The target is large ribosomal subunit protein uL23 from Leuconostoc mesenteroides subsp. mesenteroides.

Target sequence: MDARDIIRRPIITEASMAQTERKRYVFEVDTRATKPEIKKAIEEIFEVKVSGLNTANVRGKKKRQGRYVGYTRKLKKATVTLSKDSKDIQIFNEG

Starting nanobody, numbered sequentially along the chain: QVQLQESGGGLVQAGGSLRLSCAASGRIISIAIMGWYRQAPGKERELVATIILPDYIQYADSVRGRFTIARDNAKNTVYLQMNSLNPEDTAVYYCNARAKAEGATRYSNYWGQGTQVTVSS

Folding the sequences together gives this model.
Amino acid sequence: MDARDIIRRPIITEASMAQTERKRYVFEVDTRATKPEIKKAIEEIFEVKVSGLNTANVRGKKKRQGRYVGYTRKLKKATVTLSKDSKDIQIFNEG
Amino acid sequence: QVQLQESGGGLVQAGGSLRLSCAASGRIISIAIMGWYRQAPGKERELVATIILPDYIQYADSVRGRFTIARDNAKNTVYLQMNSLNPEDTAVYYCNARAKAEGATRYSNYWGQGTQVTVSS
């Protein structure tokens, strides 16, 4: 699985932006991706050094569309911690 | 194996606009990042704007609000619309792509030859 297929998108929220101060960056990743694969993919794409990695599966949220109730898609979040001497991953600051 | 071709540079008066383009060609498996850097005489090359997966955009503070980056995924082409130009924007502008070429095991950085942008007062 190619690095681009593993790393889906950065997750940008007030909470995730606050974590960047601690060299932590949150991404949506392929649900099948393993921690070693995610680490390698981040290091390859962004030219950084990863010192820590946590993943979590996030349940879909309940969603109403007219008479039907459905759920948003399940996703996998990866929180990537960079080494102290690594360059930062510049996350979207504004549009 | 991957070639980047810039175009659109030139001479423009302060307050004017230019549109740069950069097309990536060759045997490309995937592109993770495309964008623009610039280098003024006597200065180090600096980031101007990039598009990171999927369409996540970064701008240098000095160009925010004046420059707009866009990507045409079908053509592997990135554009930089530069408005409200001032003399401090004078530099050689380089296209960059972080890409994996056919036959390669890793992503590499590819650079264009550069296109000169000169903003006169």

All structures and effects here come from computational predictions of the interface, not from measurements.

## Mutant 1: P54D

Problem: What happens when P54D puts a negative charge in the nanobody's CDR2?

Solution: The mutation is predicted to boost binding. Pro54 rested against the target's Arg9, whereas Asp54 forms a salt bridge with the target's Arg4, which also gains a contact with binder Tyr107. An acid probably suits this arginine-rich patch. The mutant becomes the parent, the design on which further mutations are made.

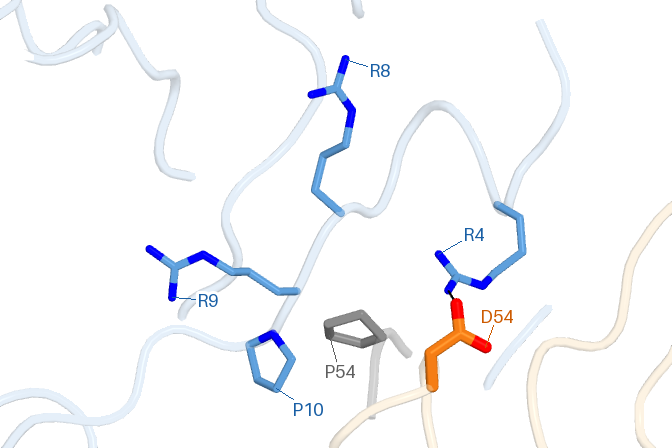
P54D, with the old side chain in gray, the new one in orange, and target Arg4, Arg8, Arg9 and Pro10 in blue. Dashes in these pictures mark polar contacts in a single prediction; only those that persist from model to model count as bonds in the text.

## Mutant 2: R98K and K100G

Problem: How does CDR3 respond to R98K together with K100G?

Solution: The pair is predicted to be very harmful. In the parent, Arg98 forms a salt bridge with target Glu47 and a hydrogen bond to the backbone of target Glu44, while Lys100 pairs with target Asp2. The mutant has no reliable pose to inspect, but glycine cannot form a salt bridge, and lysine may not reproduce arginine's bonding geometry.

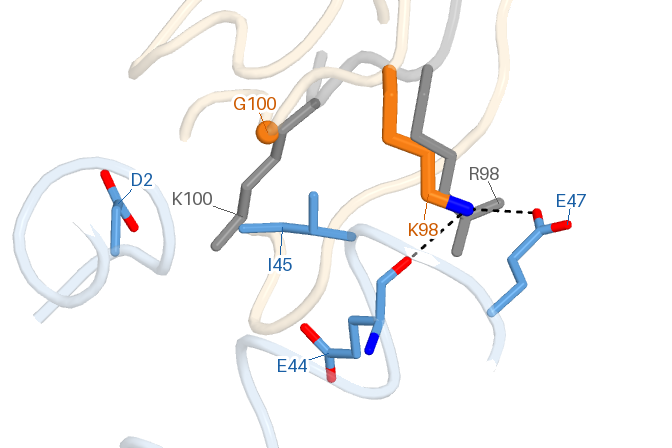
R98K and K100G beside target Asp2, Glu44 and Glu47.

## Mutant 3: A32M and Y56W

Problem: A32M in CDR1 and Y56W in CDR2 both add bulk. What is the effect?

Solution: This mutant underperforms badly in silico. The parent's Ala32 lies against target Arg4 and Ile45, and its Tyr56 touches target Pro10, Ile12 and Ile91, also bonding to the Pro10 backbone. Either larger side chain might crowd its site, though the mutant's placement is too uncertain to tell.

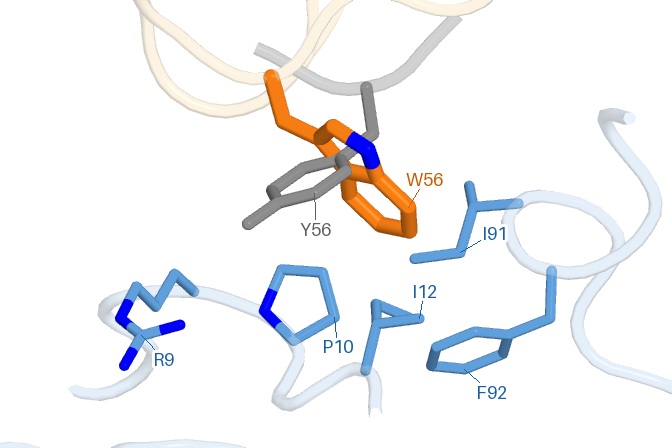
Y56W near target Pro10, Ile12 and Ile91.

## Mutant 4: S30T and Q58N

Problem: Do the conservative swaps S30T in CDR1 and Q58N in CDR2 matter?

Solution: Together they are predicted to be helpful, and both carry forward. Gln58 only leaned on target Gln90, but Asn58 hydrogen-bonds to that residue's backbone and to target Asn93. Thr30 gives up serine's hydrogen bond to target Asp2 and just grazes the surface. The contacts suggest position 58 supplies the gain, although neither mutation is tested alone.

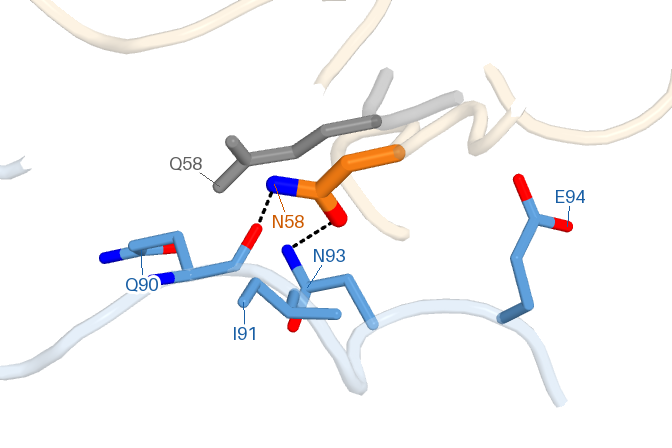
Q58N alongside target Gln90, Ile91 and Asn93.

## Mutant 5: Y56D and R98K

Problem: What if Y56D in CDR2 is combined with R98K in CDR3?

Solution: Binding is predicted to diminish sharply, and no dependable pose emerges. Aspartate replaces a ring that covered target Arg9, Pro10 and Ile12, a partly nonpolar surface likely to disfavor a small acid. Lysine may also weaken Arg98's links to target Glu44 and Glu47. The two effects cannot be separated.

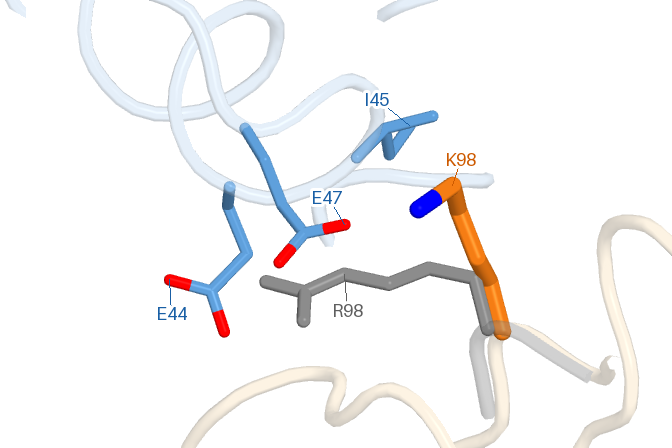
R98K laid onto the parent's pose, with target Glu44, Ile45 and Glu47.

## Mutant 6: I57P and N58H

Problem: I57P and N58H place rings side by side in CDR2. How do they fare?

Solution: The mutant outperforms the parent in silico and replaces it. Ile57 had no consistent contact, but Pro57 sits against target Phe92 and makes a backbone-to-backbone hydrogen bond with target Asn93. His58 bonds to target Gln90 and Asn93 and adds packing on Ile91.

Nearby, binder Tyr59 now meets target Gly95, and framework Arg64 bonds to the backbone of target Glu94. Proline may hold this stretch in a shape that matches the target's C-terminal tail, but the credit belongs to the pair.

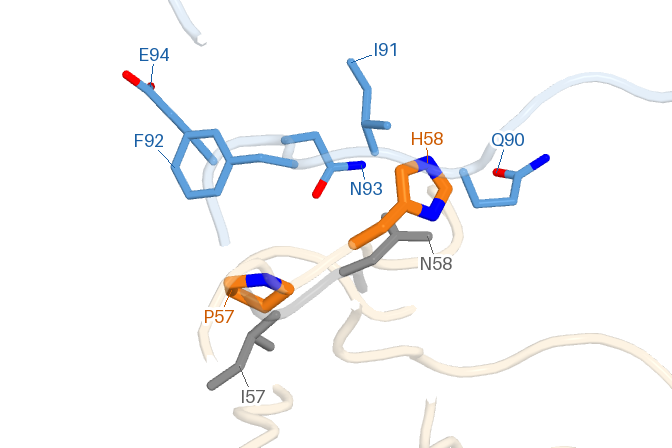
I57P and N58H with target Gln90 through Glu94.

## Mutant 7: Y107L

Problem: What does Y107L, an aromatic-to-aliphatic swap in CDR3, do?

Solution: It is predicted to be harmless but no improvement, so the parent keeps tyrosine. Leu107 loses the hydrogen bond to target Asp2, retains the backbone bond and packing with target Glu44, and reaches target Ile45. Binder Arg98 also gains a bond to the Ile45 backbone. These gains plausibly offset the loss.

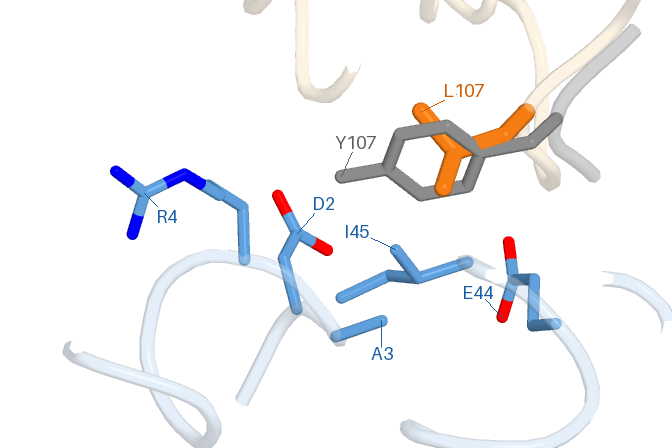
Y107L among target Asp2, Glu44 and Ile45.

## Mutant 8: K100V and Y107L

Problem: And if Y107L comes with a second CDR3 mutation, K100V?

Solution: The combination is predicted to diminish binding greatly, and the nanobody cannot be placed with confidence. Since Y107L alone is neutral, K100V is implicated, at least in this background. Valine cannot replace Lys100's salt bridge to target Asp2, and losing Tyr107's bond to the same residue may compound the damage.

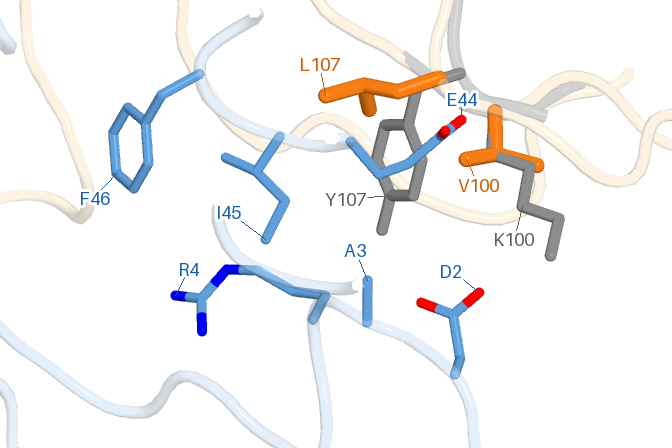
K100V and Y107L overlaid on the parent's pose, near target Asp2, Glu44 and Ile45.

## Mutant 9: Y107R and N109R

Problem: Y107R and N109R make CDR3 more positive. What follows?

Solution: In silico, the mutant underperforms by a wide margin. The parent's Tyr107 bonds to target Asp2 and Glu44, and its Asn109 to target Glu47. Arginines look like natural partners for these acids, yet no convincing pose results. Perhaps they are too long, or repel the binder's Arg98 and Lys100.

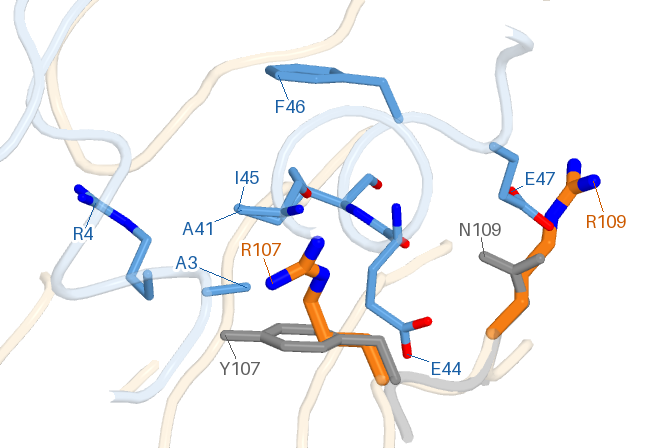
Y107R and N109R on the parent's pose, with target Arg4, Glu44 and Glu47.

## Mutant 10: L53Y

Problem: How does a larger, aromatic side chain do in CDR2 with L53Y?

Solution: The mutation is predicted to be harmful. Leu53 nestles among target Arg4, Arg9, Phe27 and Phe46, with its backbone bonded to Arg4. Tyr53 gains target Arg8 and a bond to the Ile7 backbone, but loses both phenylalanines and the Arg4 bond. Binder Asp54's salt bridge and Ala32's contact with target Ile45 also disappear. Tyrosine seems to fit this hydrophobic site poorly.

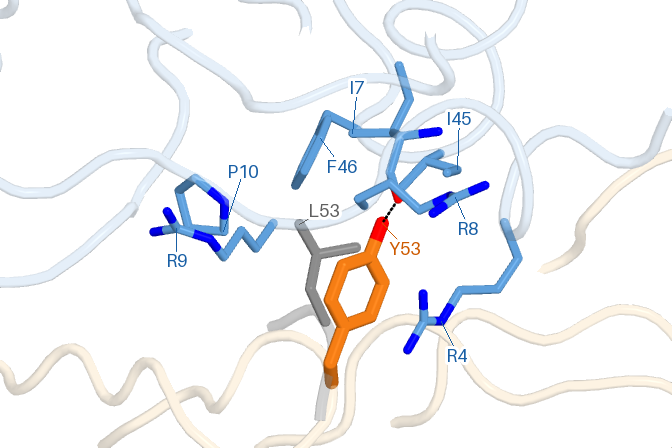
L53Y surrounded by target Arg4, Ile7, Arg8, Arg9 and Phe46.

## Mutant 11: I33T and Y107K

Problem: What comes of adding polarity through I33T in CDR1 and Y107K in CDR3?

Solution: Predicted binding diminishes steeply. Ile33 covers target Ile45 and Phe46, and threonine offers them less nonpolar surface. Lysine, meanwhile, replaces the ring lying against target Glu44. Either change could cost packing, but there is no trustworthy pose to check.

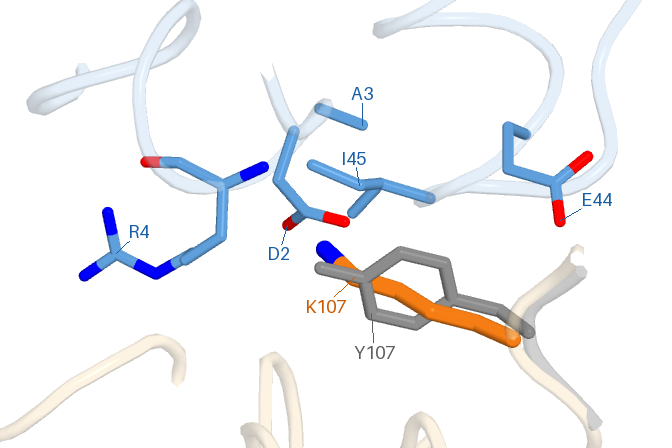
Y107K placed on the parent's pose, beside target Asp2, Glu44 and Ile45.

## Mutant 12: I52F and Y59K

Problem: CDR2 gains one ring and loses another with I52F and Y59K. How does the trade work out?

Solution: It is predicted to be highly harmful. Ile52 touched only target Phe46, while Phe52 also reaches Arg9, Pro10, Phe27 and Ile91. However, the nanobody shifts, and its Leu53 leaves target Arg4 and Arg9 for Asp5. Lys59 merely brushes target Glu94, losing Tyr59's links to Asn93 and Gly95. Richer packing at one position apparently cannot repay disruption elsewhere.

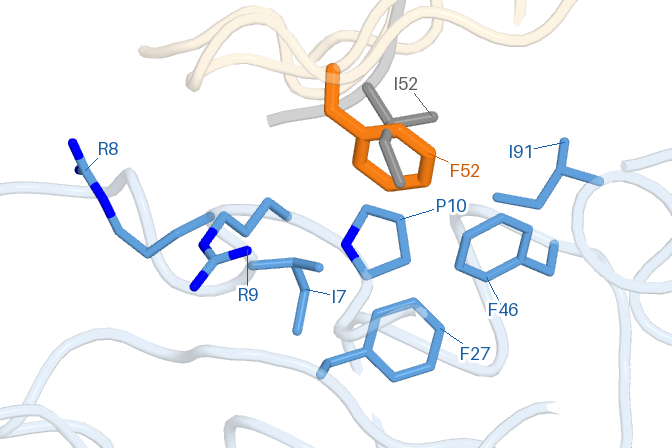
I52F with the parent laid onto the new pose, showing target Arg9, Phe27, Phe46 and Ile91.

## Mutant 13: T30I

Problem: What happens when T30I makes a CDR1 position hydrophobic?

Solution: This single mutant strongly underperforms in silico. Thr30 hardly meets the target, whereas Ile30 presses on target Arg4. Binder Tyr107 gains target Ile45, but binder Leu53 loses its bond and packing with Arg4 and its contact with Phe27. Isoleucine may be drawing Arg4 away from a more valuable partner.

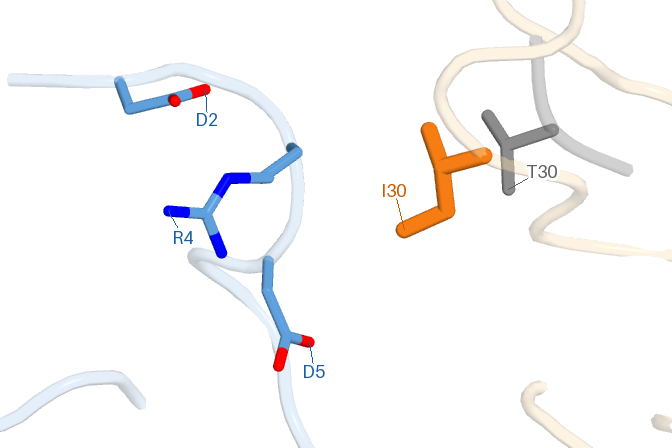
T30I next to target Asp2, Arg4 and Asp5.

## Mutant 14: Y56F and H58K

Problem: Y56F removes a hydroxyl from CDR2, and H58K adds a charge. What is the result?

Solution: The pair is predicted to diminish binding substantially. Phe56 keeps tyrosine's packing and adds target Phe92. Lys58 still touches target Gln90 and Asn93, but without histidine's hydrogen bonds or its contact with Ile91, and binder Leu53 loses target Phe27. Position 58 looks the likelier cause, though it is not isolated.

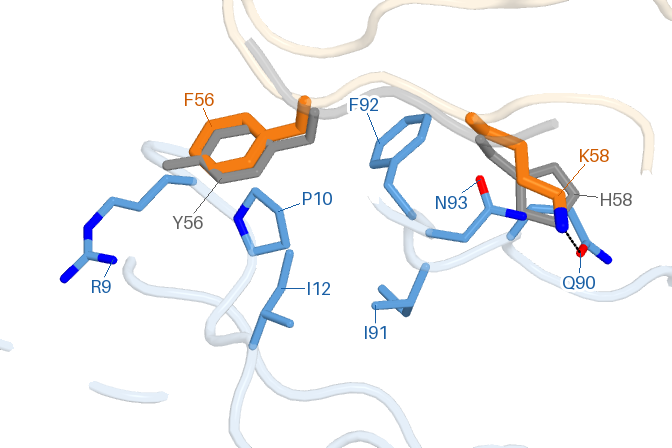
Y56F and H58K with target Pro10, Ile12, Gln90, Phe92 and Asn93.

## Mutant 15: L53I and R98Y

Problem: How do L53I in CDR2 and R98Y in CDR3 perform together?

Solution: They underperform severely in silico, leaving the pose unresolved. Tyrosine lacks the charge that Arg98 offers target Glu47. Isoleucine stays hydrophobic but branches closer to the backbone, so it may fit target Phe27 and Phe46 less well than Leu53 does.

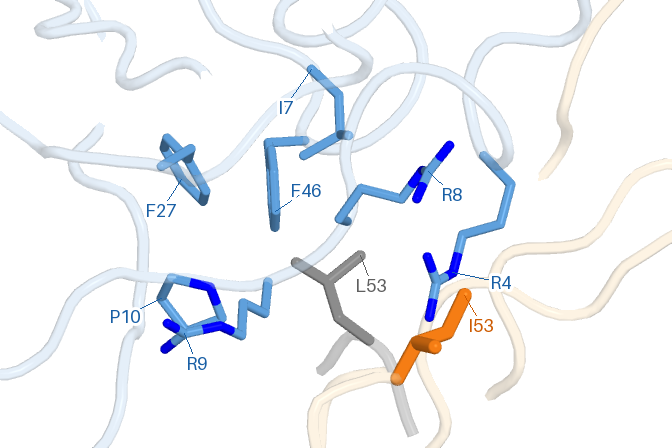
L53I superimposed on the parent's pose, among target Arg4, Arg9, Phe27 and Phe46.

## Mutant 16: Y107S

Problem: What does a small, polar residue do in CDR3 with Y107S?

Solution: The mutation is predicted to be very harmful, and the model settles on no clear pose. Losing Tyr107's bond to target Asp2 is unlikely to be the whole explanation, because leucine loses it harmlessly. More probably, serine lacks the bulk that both tyrosine and leucine lay against target Glu44.

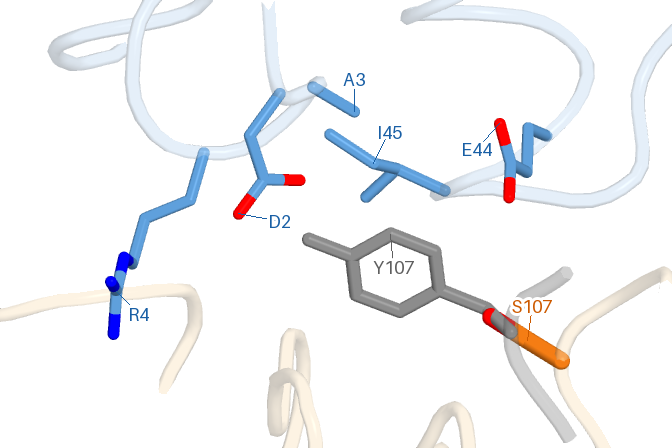
Y107S near target Asp2, Glu44 and Ile45.

## Mutant 17: Y56H and H58F

Problem: Y56H and H58F keep both CDR2 positions aromatic. Does the kind of ring matter?

Solution: This mutant underperforms heavily in silico. His56 retains target Pro10 but loses Arg9 and Ile12. Phe58 touches target Gln90 and Phe92 but cannot make histidine's hydrogen bonds. Binder Pro57 lets go of the tail and Leu53 leaves target Phe46, losses that seem to outweigh a new bond from Arg98 to the target's Ile45 backbone.

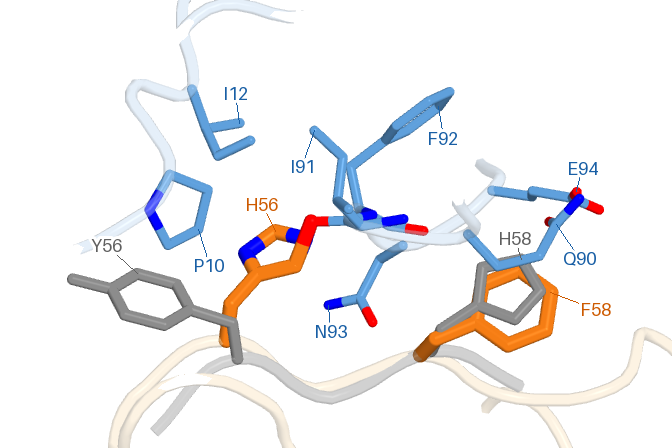
Y56H and H58F beside target Pro10, Ile12, Gln90, Phe92 and Asn93.

## Mutant 18: Y56N and R98Y

Problem: What is the effect of Y56N in CDR2 with R98Y in CDR3?

Solution: Binding is predicted to diminish drastically. Asparagine has little surface to replace Tyr56 over target Arg9, Pro10 and Ile12, and tyrosine cannot keep Arg98's salt bridge to target Glu47. With no credible pose, either or both could be responsible.

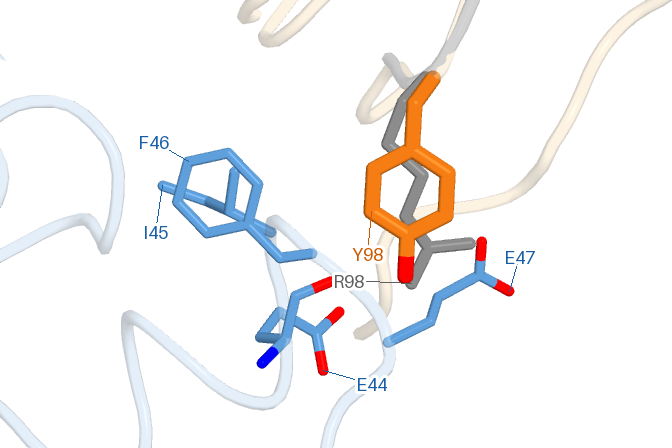
R98Y set onto the parent's pose, with target Glu44 through Glu47.

## What this target wants

The best design is mutant 6, which carries S30T, P54D, I57P and Q58H relative to the start. It far outperforms the starting nanobody in silico and has a confidently predicted interface.

Final sequence: QVQLQESGGGLVQAGGSLRLSCAASGRIITIAIMGWYRQAPGKERELVATIILDDYPHYADSVRGRFTIARDNAKNTVYLQMNSLNPEDTAVYYCNARAKAEGATRYSNYWGQGTQVTVSS

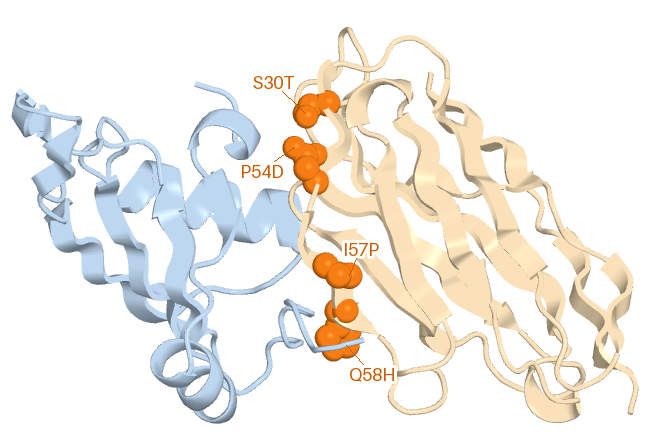
The final complex, with the target in pale blue, the binder in pale orange, and side chains that differ from the start as orange spheres.

The predictions favor a compact hydrophobic center, with binder Ala32, Ile33, Ile52 and Leu53 covering the target's Phe27, Ile45 and Phe46. Beside it, they favor an acid at position 54 for target Arg4 and a large ring at 56 over target Pro10 and Ile12. The target's tail, Gln90 to Gly95, is best matched by Pro57 and His58 together, supported by Tyr59 and Arg64.

In CDR3, the predictions favor Arg98 and Asn109 facing target Glu47, Lys100 facing target Asp2, and a bulky, uncharged residue at 107 against target Glu44. Many of these preferences rest on paired mutations, so they are less certain than those at positions 53, 54 and 107.

The single changes they disfavor are tyrosine at 53, serine at 107 and isoleucine at 30, where a small polar residue seems safer. The paired mutants also caution against enlarging the hydrophobic center, removing hydrogen bonds at 58 or adding positive charge to CDR3. Above all, a new contact appears to be a poor trade if it pulls Leu53 from its site.